# Design review: a minibinder against a bacterial JAB1/MPN/MOV34 protein

The target was a bacterial JAB1/MPN/MOV34 metalloenzyme domain-containing protein.

Target sequence: MRGRIEVDAQQPPIPVPTAVLNEVFAHAREAEPEECCGLITGADDAPYRHVVRCRNDMTLWHQRDPAAHPRDGRDGFYMNELDYLRAEDEAAARGERVTCVYHSHVEAGAYFSEMDQDFAGQPLFPFPDAHHLVVSVVGGKVVDQAIFRRDEQSGRFVGRLVAHGRS

Starting binder sequence: MTEEEKEEADIFFDIVLGFALDKADKGELDSEEEFKLKRILLLIRKAMKTESIEEFEKAKDKFFEFLEEYKKKKK

A model of the two together, with the target as the first chain:
Amino acid sequence: MRGRIEVDAQQPPIPVPTAVLNEVFAHAREAEPEECCGLITGADDAPYRHVVRCRNDMTLWHQRDPAAHPRDGRDGFYMNELDYLRAEDEAAARGERVTCVYHSHVEAGAYFSEMDQDFAGQPLFPFPDAHHLVVSVVGGKVVDQAIFRRDEQSGRFVGRLVAHGRS
Amino acid sequence: MTEEEKEEADIFFDIVLGFALDKADKGELDSEEEFKLKRILLLIRKAMKTESIEEFEKAKDKFFEFLEEYKKKKK
Repeated sequence: MRGRIEVDAQQPPIPVPTAVLNEVFAHAREAEPEECCGLITGADDAPYRHVVRCRNDMTLWHQRDPAAHPRDGRDGFYMNELDYLRAEDEAAARGERVTCVYHSHVEAGAYFSEMDQDFAGQPLFPFPDAHHLVVSVVGGKVVDQAIFRRDEQSGRFVGRLVAHGRS
Repeated sequence: MTEEEKEEADIFFDIVLGFALDKADKGELDSEEEFKLKRILLLIRKAMKTESIEEFEKAKDKFFEFLEEYKKKKK
């Protein structure tokens, strides 16, 4: 049985600009009591440059088919595809690509759940090499964050700490 | 897929995405219509990634079917 993935503190932290993190944190707080989701775009020399918010359609899908989507937006996310395709198109126009997918957990830790892993492995999902940033919001405050990346050798996700970088 | 087919698929993707974004921005898509367009866009992307001309042609057919239905509702 596949379980959640936690931060491996022995892995080096990943630097992310404070301005980028603050935009993600603002989105996470504004979305409460639902999870937020969105993208970060950048280039090889600066992989985390721009934040693009996306709609979380999980509540919509829960309402349409609760048997297939038993969670709503309070404890799951479904990233709107038109939003992320628009984000990719706009990033390409400025010489960038989608480098990171982010979402929040409300009243839960910054781990990479089985459902998060299923999202990352979707056959039609166009960003298979993106990092995954999870932000934890507890009591209306961002209390933790982590980035999950596939390890090239094992193919499994590994959780790493986030370091607040310049800009 | 040949290089010409890849170019055609890329252009067609941009056309469908441009249509979807324009109509969404104007509030001219209901939720079912938006869902169909999203699925069509993702199928085109997959066909390009797997270099499947057959799957690309199926996605094109789905878009033209969508347009026929969409235009009827606008009359």

Nothing was measured in a laboratory: all structures and outcomes here were computed predictions.

## The binder's second helix, from target Trp61 to Leu124

The first mutant changed binder Ser31 to Phe, which was expected to strengthen the complex greatly. Serine, on the binder's second helix, had made a hydrogen bond to target Arg64. The phenyl ring instead lay against target Leu60, Trp61 and Arg64, and covering this largely nonpolar patch was probably worth more than the polar bond. This mutant became the template, the design on which further changes were made and judged.

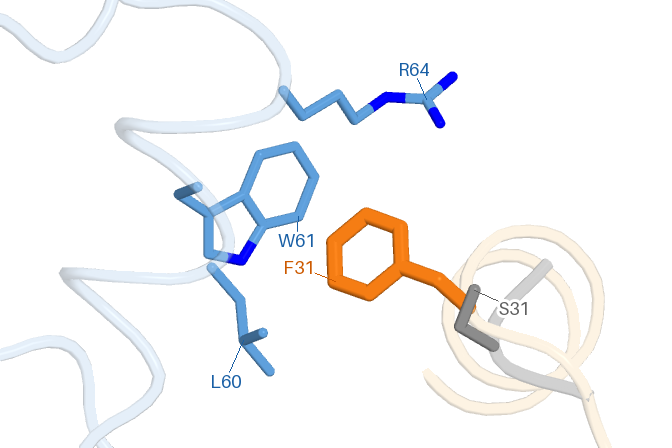
Binder Ser31 to Phe, with the old side chain in gray, the new one in orange, and target Leu60, Trp61 and Arg64 in blue. Only one of the repeated predictions is pictured each time, with dashes for its possible hydrogen bonds; the discussion ignores those that don't recur across predictions.

With Arg45 to Glu, farther along the same helix, the binder's affinity was predicted to fall. Arginine had formed a salt bridge with target Glu88, whereas glutamate put a negative charge beside it. Trading attraction for repulsion was the likely cost, and the template kept Arg45.

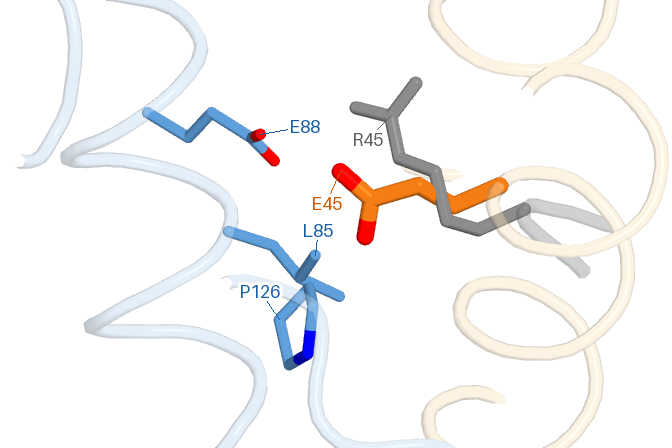
Binder Arg45 to Glu, with target Leu85, Glu88 and Pro126.

The binder bearing Lys46 to Met underperformed the template in the predictions. Both side chains rested against Leu124, in a target loop, so the contacts did not explain the difference. Lysine stayed.

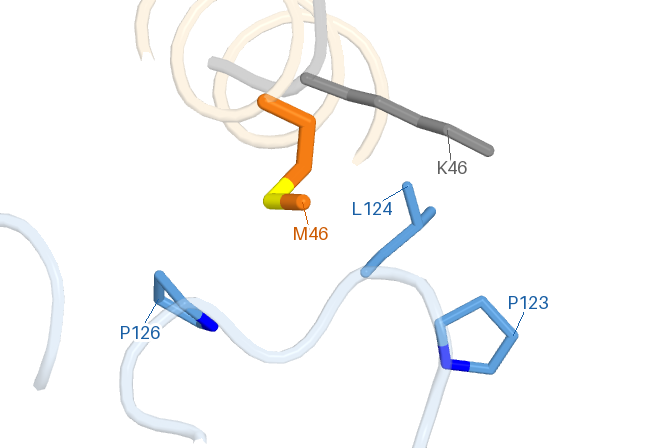
Binder Lys46 to Met, beside target Pro123, Leu124 and Pro126.

For Phe31 to Gln with Leu42 to Tyr, the binding outlook was likely negative. Gln31 only grazed target Leu60. Binder Leu42 had nestled among target Glu81, Tyr84, Leu85 and Leu124, of which tyrosine retained just Leu124. Nearby, binder Leu41 lost target Leu85, while binder Lys49 exchanged a hydrogen bond to the backbone of target Pro126 for contact with Leu124. Either change could have spoiled the fit, and neither was kept.

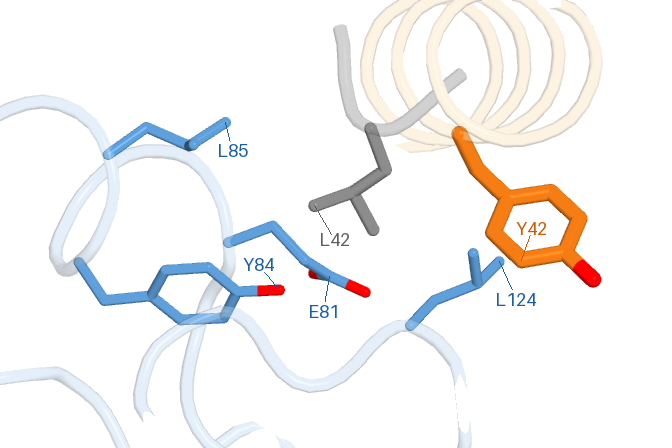
Binder Leu42 to Tyr, among target Glu81, Tyr84, Leu85 and Leu124.

Changing binder Glu34 to Ile was expected to weaken the complex severely. Although close to the like charge of target Asp57, the glutamate had hydrogen-bonded to target Asn80 and touched Leu82. Isoleucine's side chain cannot make that bond, but the mutant could not be placed reliably on the target, so this explanation remained tentative. Glu34 was retained.

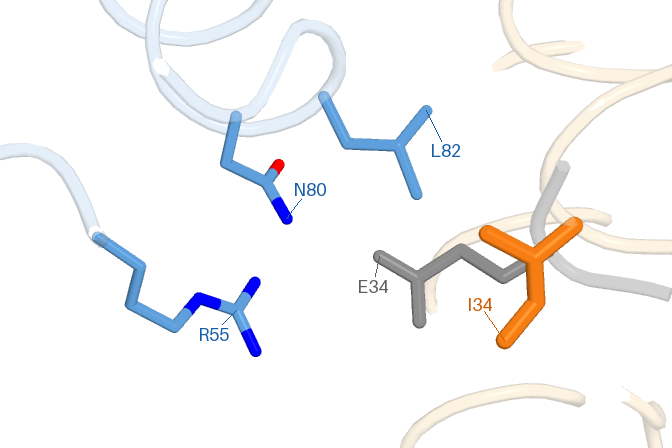
Binder Glu34 to Ile, with target Arg55, Asn80 and Leu82.

## Around target Arg64, Arg86 and Glu88

When the binder carried Glu32 to Asp and Arg45 to Lys, its predicted affinity rose. Both changes preserved charge and both salt bridges survived, from Asp32 to target Arg64 and from Lys45 to target Glu88. Lysine also met target Pro126, although a few contacts elsewhere disappeared, including the bridge from binder Lys38 to target Asp57. The smaller side chains may have suited the spacing better, but their contributions could not be separated. Both entered the template.

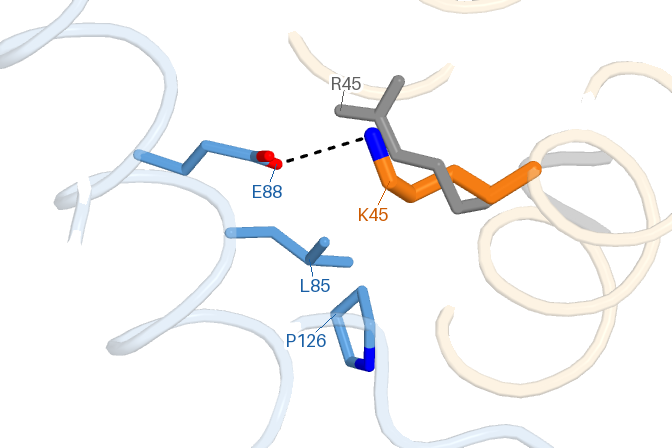
Binder Arg45 to Lys, beside target Leu85, Glu88 and Pro126.

The binder bearing Leu21 to Met and Asp25 to Ser, both on its first helix, was computed to underperform the template. Methionine touched target Arg86 as leucine had, but serine gave up aspartate's salt bridge to that arginine and found no lasting partner. Among other shifts, binder Glu34 lost its hydrogen bond to target Asn80. The missing polar links were a plausible cause, and the pair was dropped.

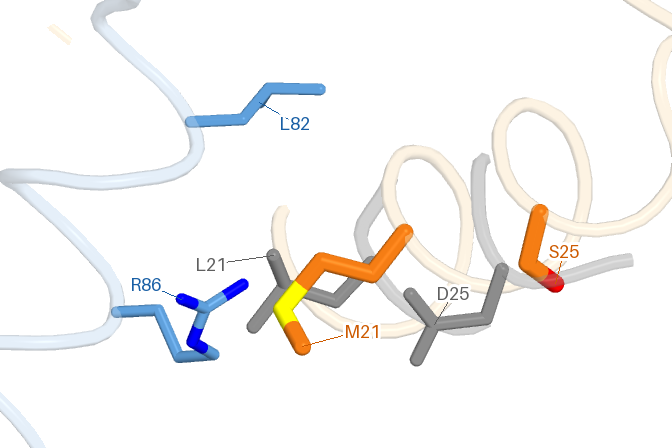
Binder Leu21 to Met and Asp25 to Ser, with target Leu82 and Arg86.

Phe31 to Ile together with Lys36 to Glu had a strongly negative predicted binding outlook. Isoleucine reached target Leu60 and Arg64 but missed Trp61, which phenylalanine had covered, and binder Glu34 again let go of target Asn80. Binder position 36 had no consistent target contact with either residue. That pointed toward the lost ring, without excluding an indirect effect of the charge reversal. The template was unchanged.

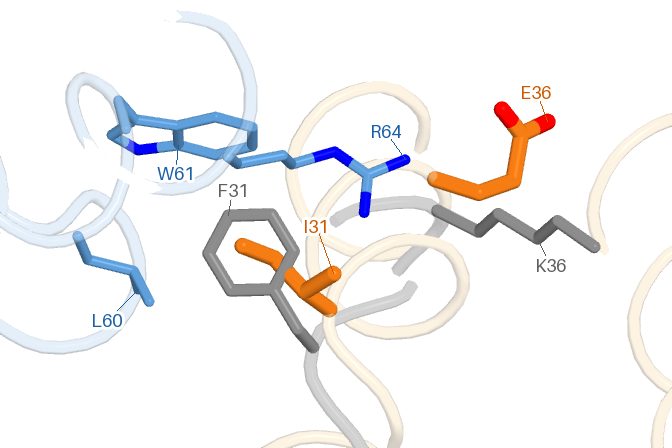
Binder Phe31 to Ile and Lys36 to Glu, with target Leu60, Trp61 and Arg64.

Leu41 to Phe combined with Lys45 to Arg was expected to weaken the complex greatly. Binder Leu41 had touched target Leu85, and the larger ring reached Leu82 as well. However, binder Lys38 lost target Leu82 and binder Leu42 lost target Leu85, as if the ring had crowded out its neighbours. Arg45 kept the bridge to target Glu88 but lacked lysine's contact with Pro126. Both changes may have contributed, and both were discarded.

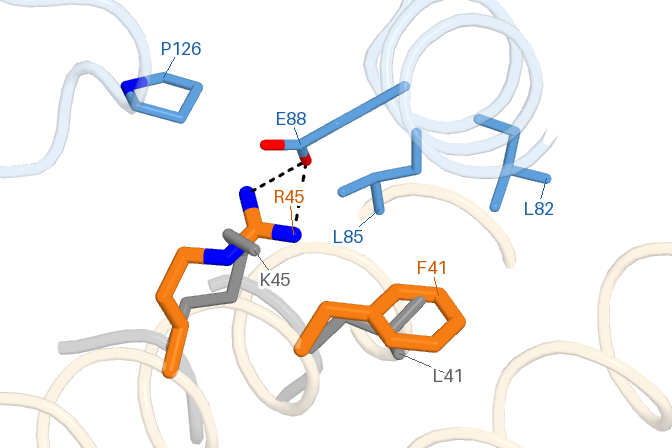
Binder Leu41 to Phe and Lys45 to Arg, with target Leu82, Leu85, Glu88 and Pro126.

With Leu21 to Thr and Phe31 to Leu, the binder's affinity was predicted to fall steeply. Threonine still met target Arg86, but Leu31 lost target Trp61 and only brushed Leu60 and Arg64. Binder Lys45 also slipped off target Pro126. Hydrophobicity alone seemed insufficient at position 31, though threonine could have shared the blame. Neither change was adopted.

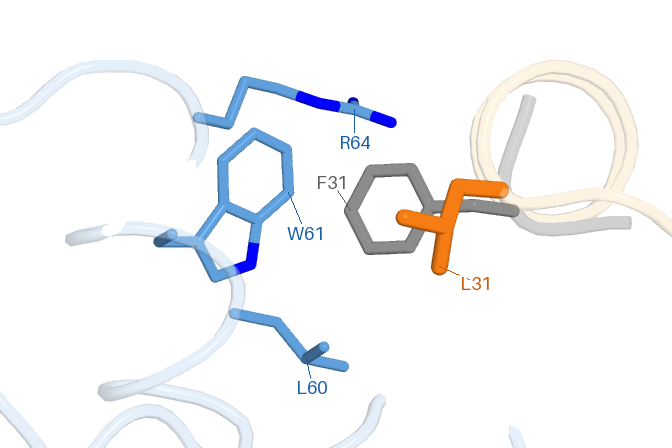
Binder Phe31 to Leu, beside target Leu60, Trp61 and Arg64.

## Between target Trp61 and Glu81

The binder bearing Phe13 to Tyr and Phe35 to Tyr outperformed the template by a wide predicted margin. Each change added a hydroxyl to an existing ring. On the first helix, position 13 went from skimming target Leu85 to skimming both Leu85 and Glu88. On the second, position 35 stayed against target Trp61. Binder Leu17 lost its contact with target Leu85. These small differences did not account for so large a gain. Both tyrosines were carried forward.

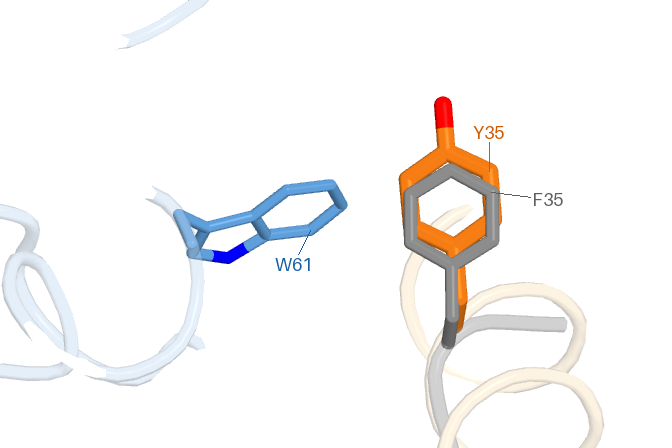
Binder Phe35 to Tyr, next to target Trp61.

For Phe31 to His, the computed binding outlook was sharply negative. Histidine preserved the contacts with target Trp61 and Arg64 and even added a hydrogen bond to Arg64, so the contacts alone did not explain the loss. Its smaller, more polar ring may have covered the patch less well and cost more to remove from water. Phe31 remained.

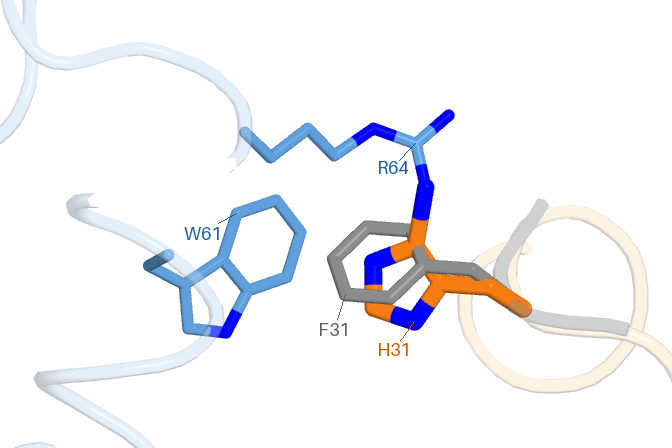
Binder Phe31 to His, with target Trp61 and Arg64.

Changing Lys38 to Ser, on the binder's second helix, was expected to strengthen the complex. Lysine had lain against target Glu81 and Leu82, forming a salt bridge with the former. Serine still touched Glu81 and hydrogen-bonded to the backbone of Leu82, while binder Glu34 gained a salt bridge to target Arg55. A short side chain perhaps let the helix settle more closely, repaying the lost charge pair. Ser38 joined the template.

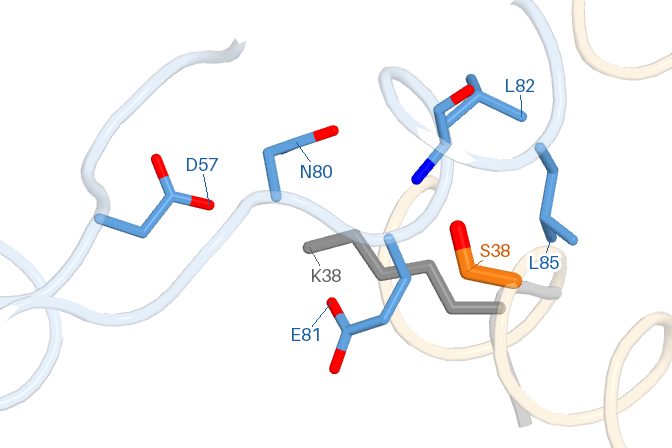
Binder Lys38 to Ser, among target Asp57, Asn80, Glu81, Leu82 and Leu85.

When the binder carried Leu21 to Thr and Ser38 to Lys, its modelled affinity fell a long way. Threonine held target Arg86 but lost leucine's contact with Leu82. Lysine bridged to target Asp57 and Glu81 in place of serine's backbone hydrogen bond. Undoing the previous gain probably explained some of the fall, and threonine may have added to it. The template kept Leu21 and Ser38.

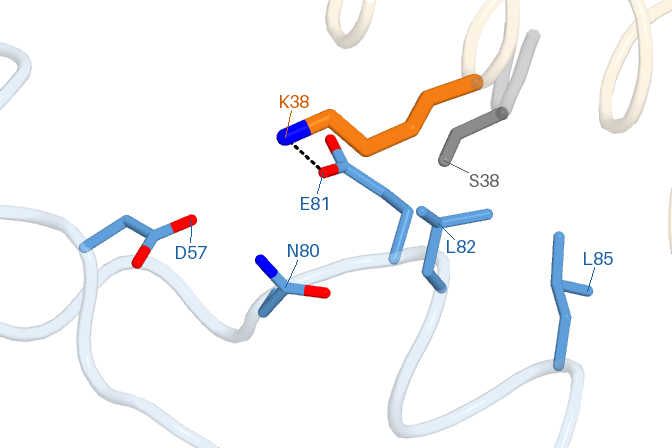
Binder Ser38 to Lys, among target Asp57, Asn80, Glu81, Leu82 and Leu85.

The binder bearing Tyr35 to Phe was predicted to perform much like the template. Without its hydroxyl, the ring lost target Glu81 but stayed on Trp61. This hinted that binder Tyr13 had mattered in the earlier tyrosine pair, although the arrival of Ser38 since then left that uncertain. Tyr35 was kept.

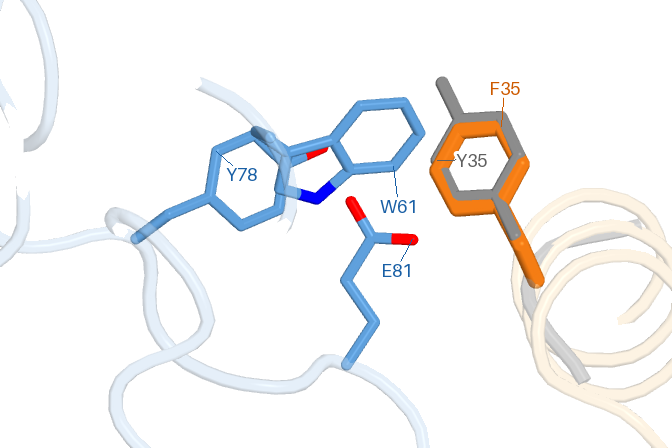
Binder Tyr35 to Phe, with target Trp61, Tyr78 and Glu81.

## Along the target helix from Glu81 to Asp89

For Leu21 to Ile with Tyr35 to His, the binding outlook was likely neutral. Isoleucine retained target Arg86 and lost Leu82, while histidine retained target Trp61 and lost Glu81. Unless the changes offset each other, both lost contacts seemed dispensable, and binder position 35 accepted a polar ring that position 31 had not. The template stayed as it was.

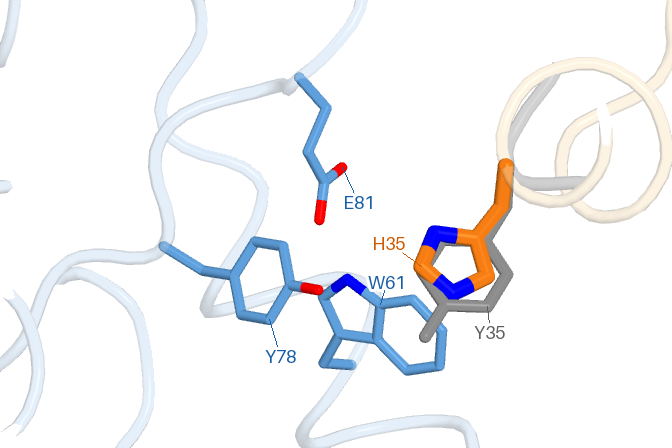
Binder Tyr35 to His, with target Trp61, Tyr78 and Glu81.

Binder Leu21 to Ser was expected to leave the strength of the complex about unchanged. Leucine had spanned target Leu82 and Arg86. Serine reached only Arg86 but hydrogen-bonded to it, which may have compensated. A large hydrophobic residue therefore appeared unnecessary here, and the earlier threonine mutants could not be explained simply by a smaller side chain. Leu21 was retained.

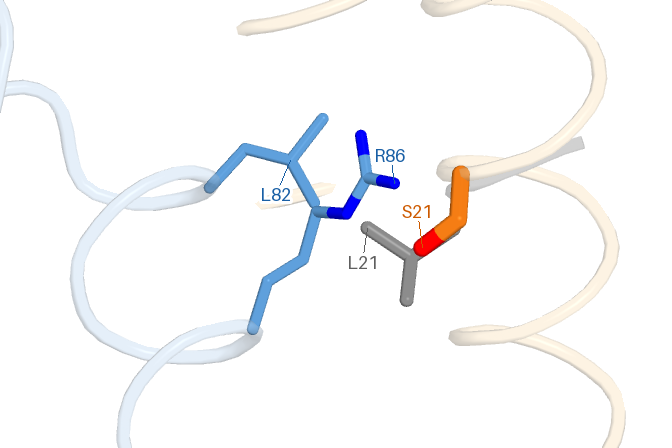
Binder Leu21 to Ser, beside target Leu82 and Arg86.

With Tyr13 to Arg and Leu42 to Phe, the binder's affinity was predicted to drop sharply. Position 13 remained peripheral, grazing target Leu85 and Asp89 instead of Leu85 and Glu88. Leu42 had fitted among target Glu81, Tyr84, Leu85, Leu124 and Pro126, but phenylalanine met only Leu124. Binder Leu21 also lost its contact with target Leu82, and binder Ser38 its hydrogen bond there. As with tyrosine at position 42, the ring seemed too bulky for the site, though removing Tyr13 may also have hurt. Neither change was kept.

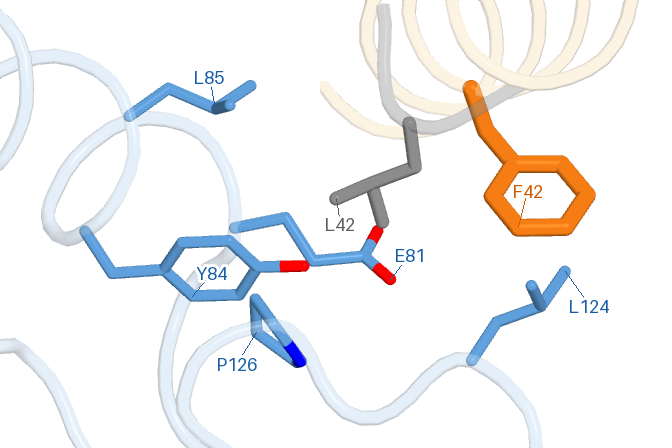
Binder Leu42 to Phe, among target Glu81, Tyr84, Leu85, Leu124 and Pro126.

## The interface as a whole

The best design combined Phe13 to Tyr, Ser31 to Phe, Glu32 to Asp, Phe35 to Tyr, Lys38 to Ser and Arg45 to Lys. It was predicted to bind far better than the starting design, with a confidently modelled interface.

Final binder sequence: MTEEEKEEADIFYDIVLGFALDKADKGELDFDEEYKLSRILLLIKKAMKTESIEEFEKAKDKFFEFLEEYKKKKK

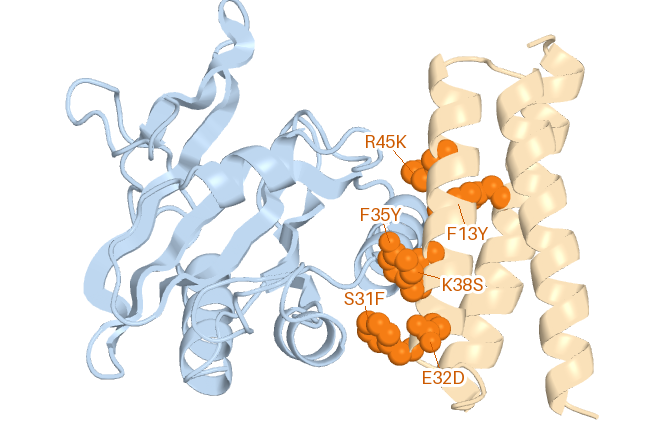
The final complex, with the target in pale blue, the binder in pale orange, and side chains that differ from the start as orange spheres.

The predictions favored a binder whose second helix covered two largely nonpolar sites. At target Leu60, Trp61 and Arg64, they favored phenylalanine at binder position 31, the clearest single gain, beside a ring at position 35, where Tyr, Phe and His all appeared acceptable. Between target Tyr84, Leu85 and Leu124, they favored binder Leu42, with Leu41 and Lys46 alongside.

The preferred polar residues on the binder were Glu34, facing target Arg55 and Asn80, and the small Ser38, reaching the backbone of target Leu82. Complementary charges completed the interface: binder Asp25 with target Arg86, Asp32 with target Arg64, Arg39 with target Glu81, and Lys45 with target Glu88. On the first helix, Tyr13 was worth keeping despite its unclear role, while position 21 tolerated Leu, Ile or Ser.

The predictions argued against serine or histidine at binder position 31, isoleucine at 34, glutamate at 45 and methionine at 46. On the weaker evidence of paired changes, they also disfavored Gln, Ile or Leu at 31, aromatic rings at 41 or 42, threonine at 21 and removal of the acid at 25. Overall, they seemed to favor side chains that fitted their site over those that merely added bulk, a hydrogen bond or a salt bridge.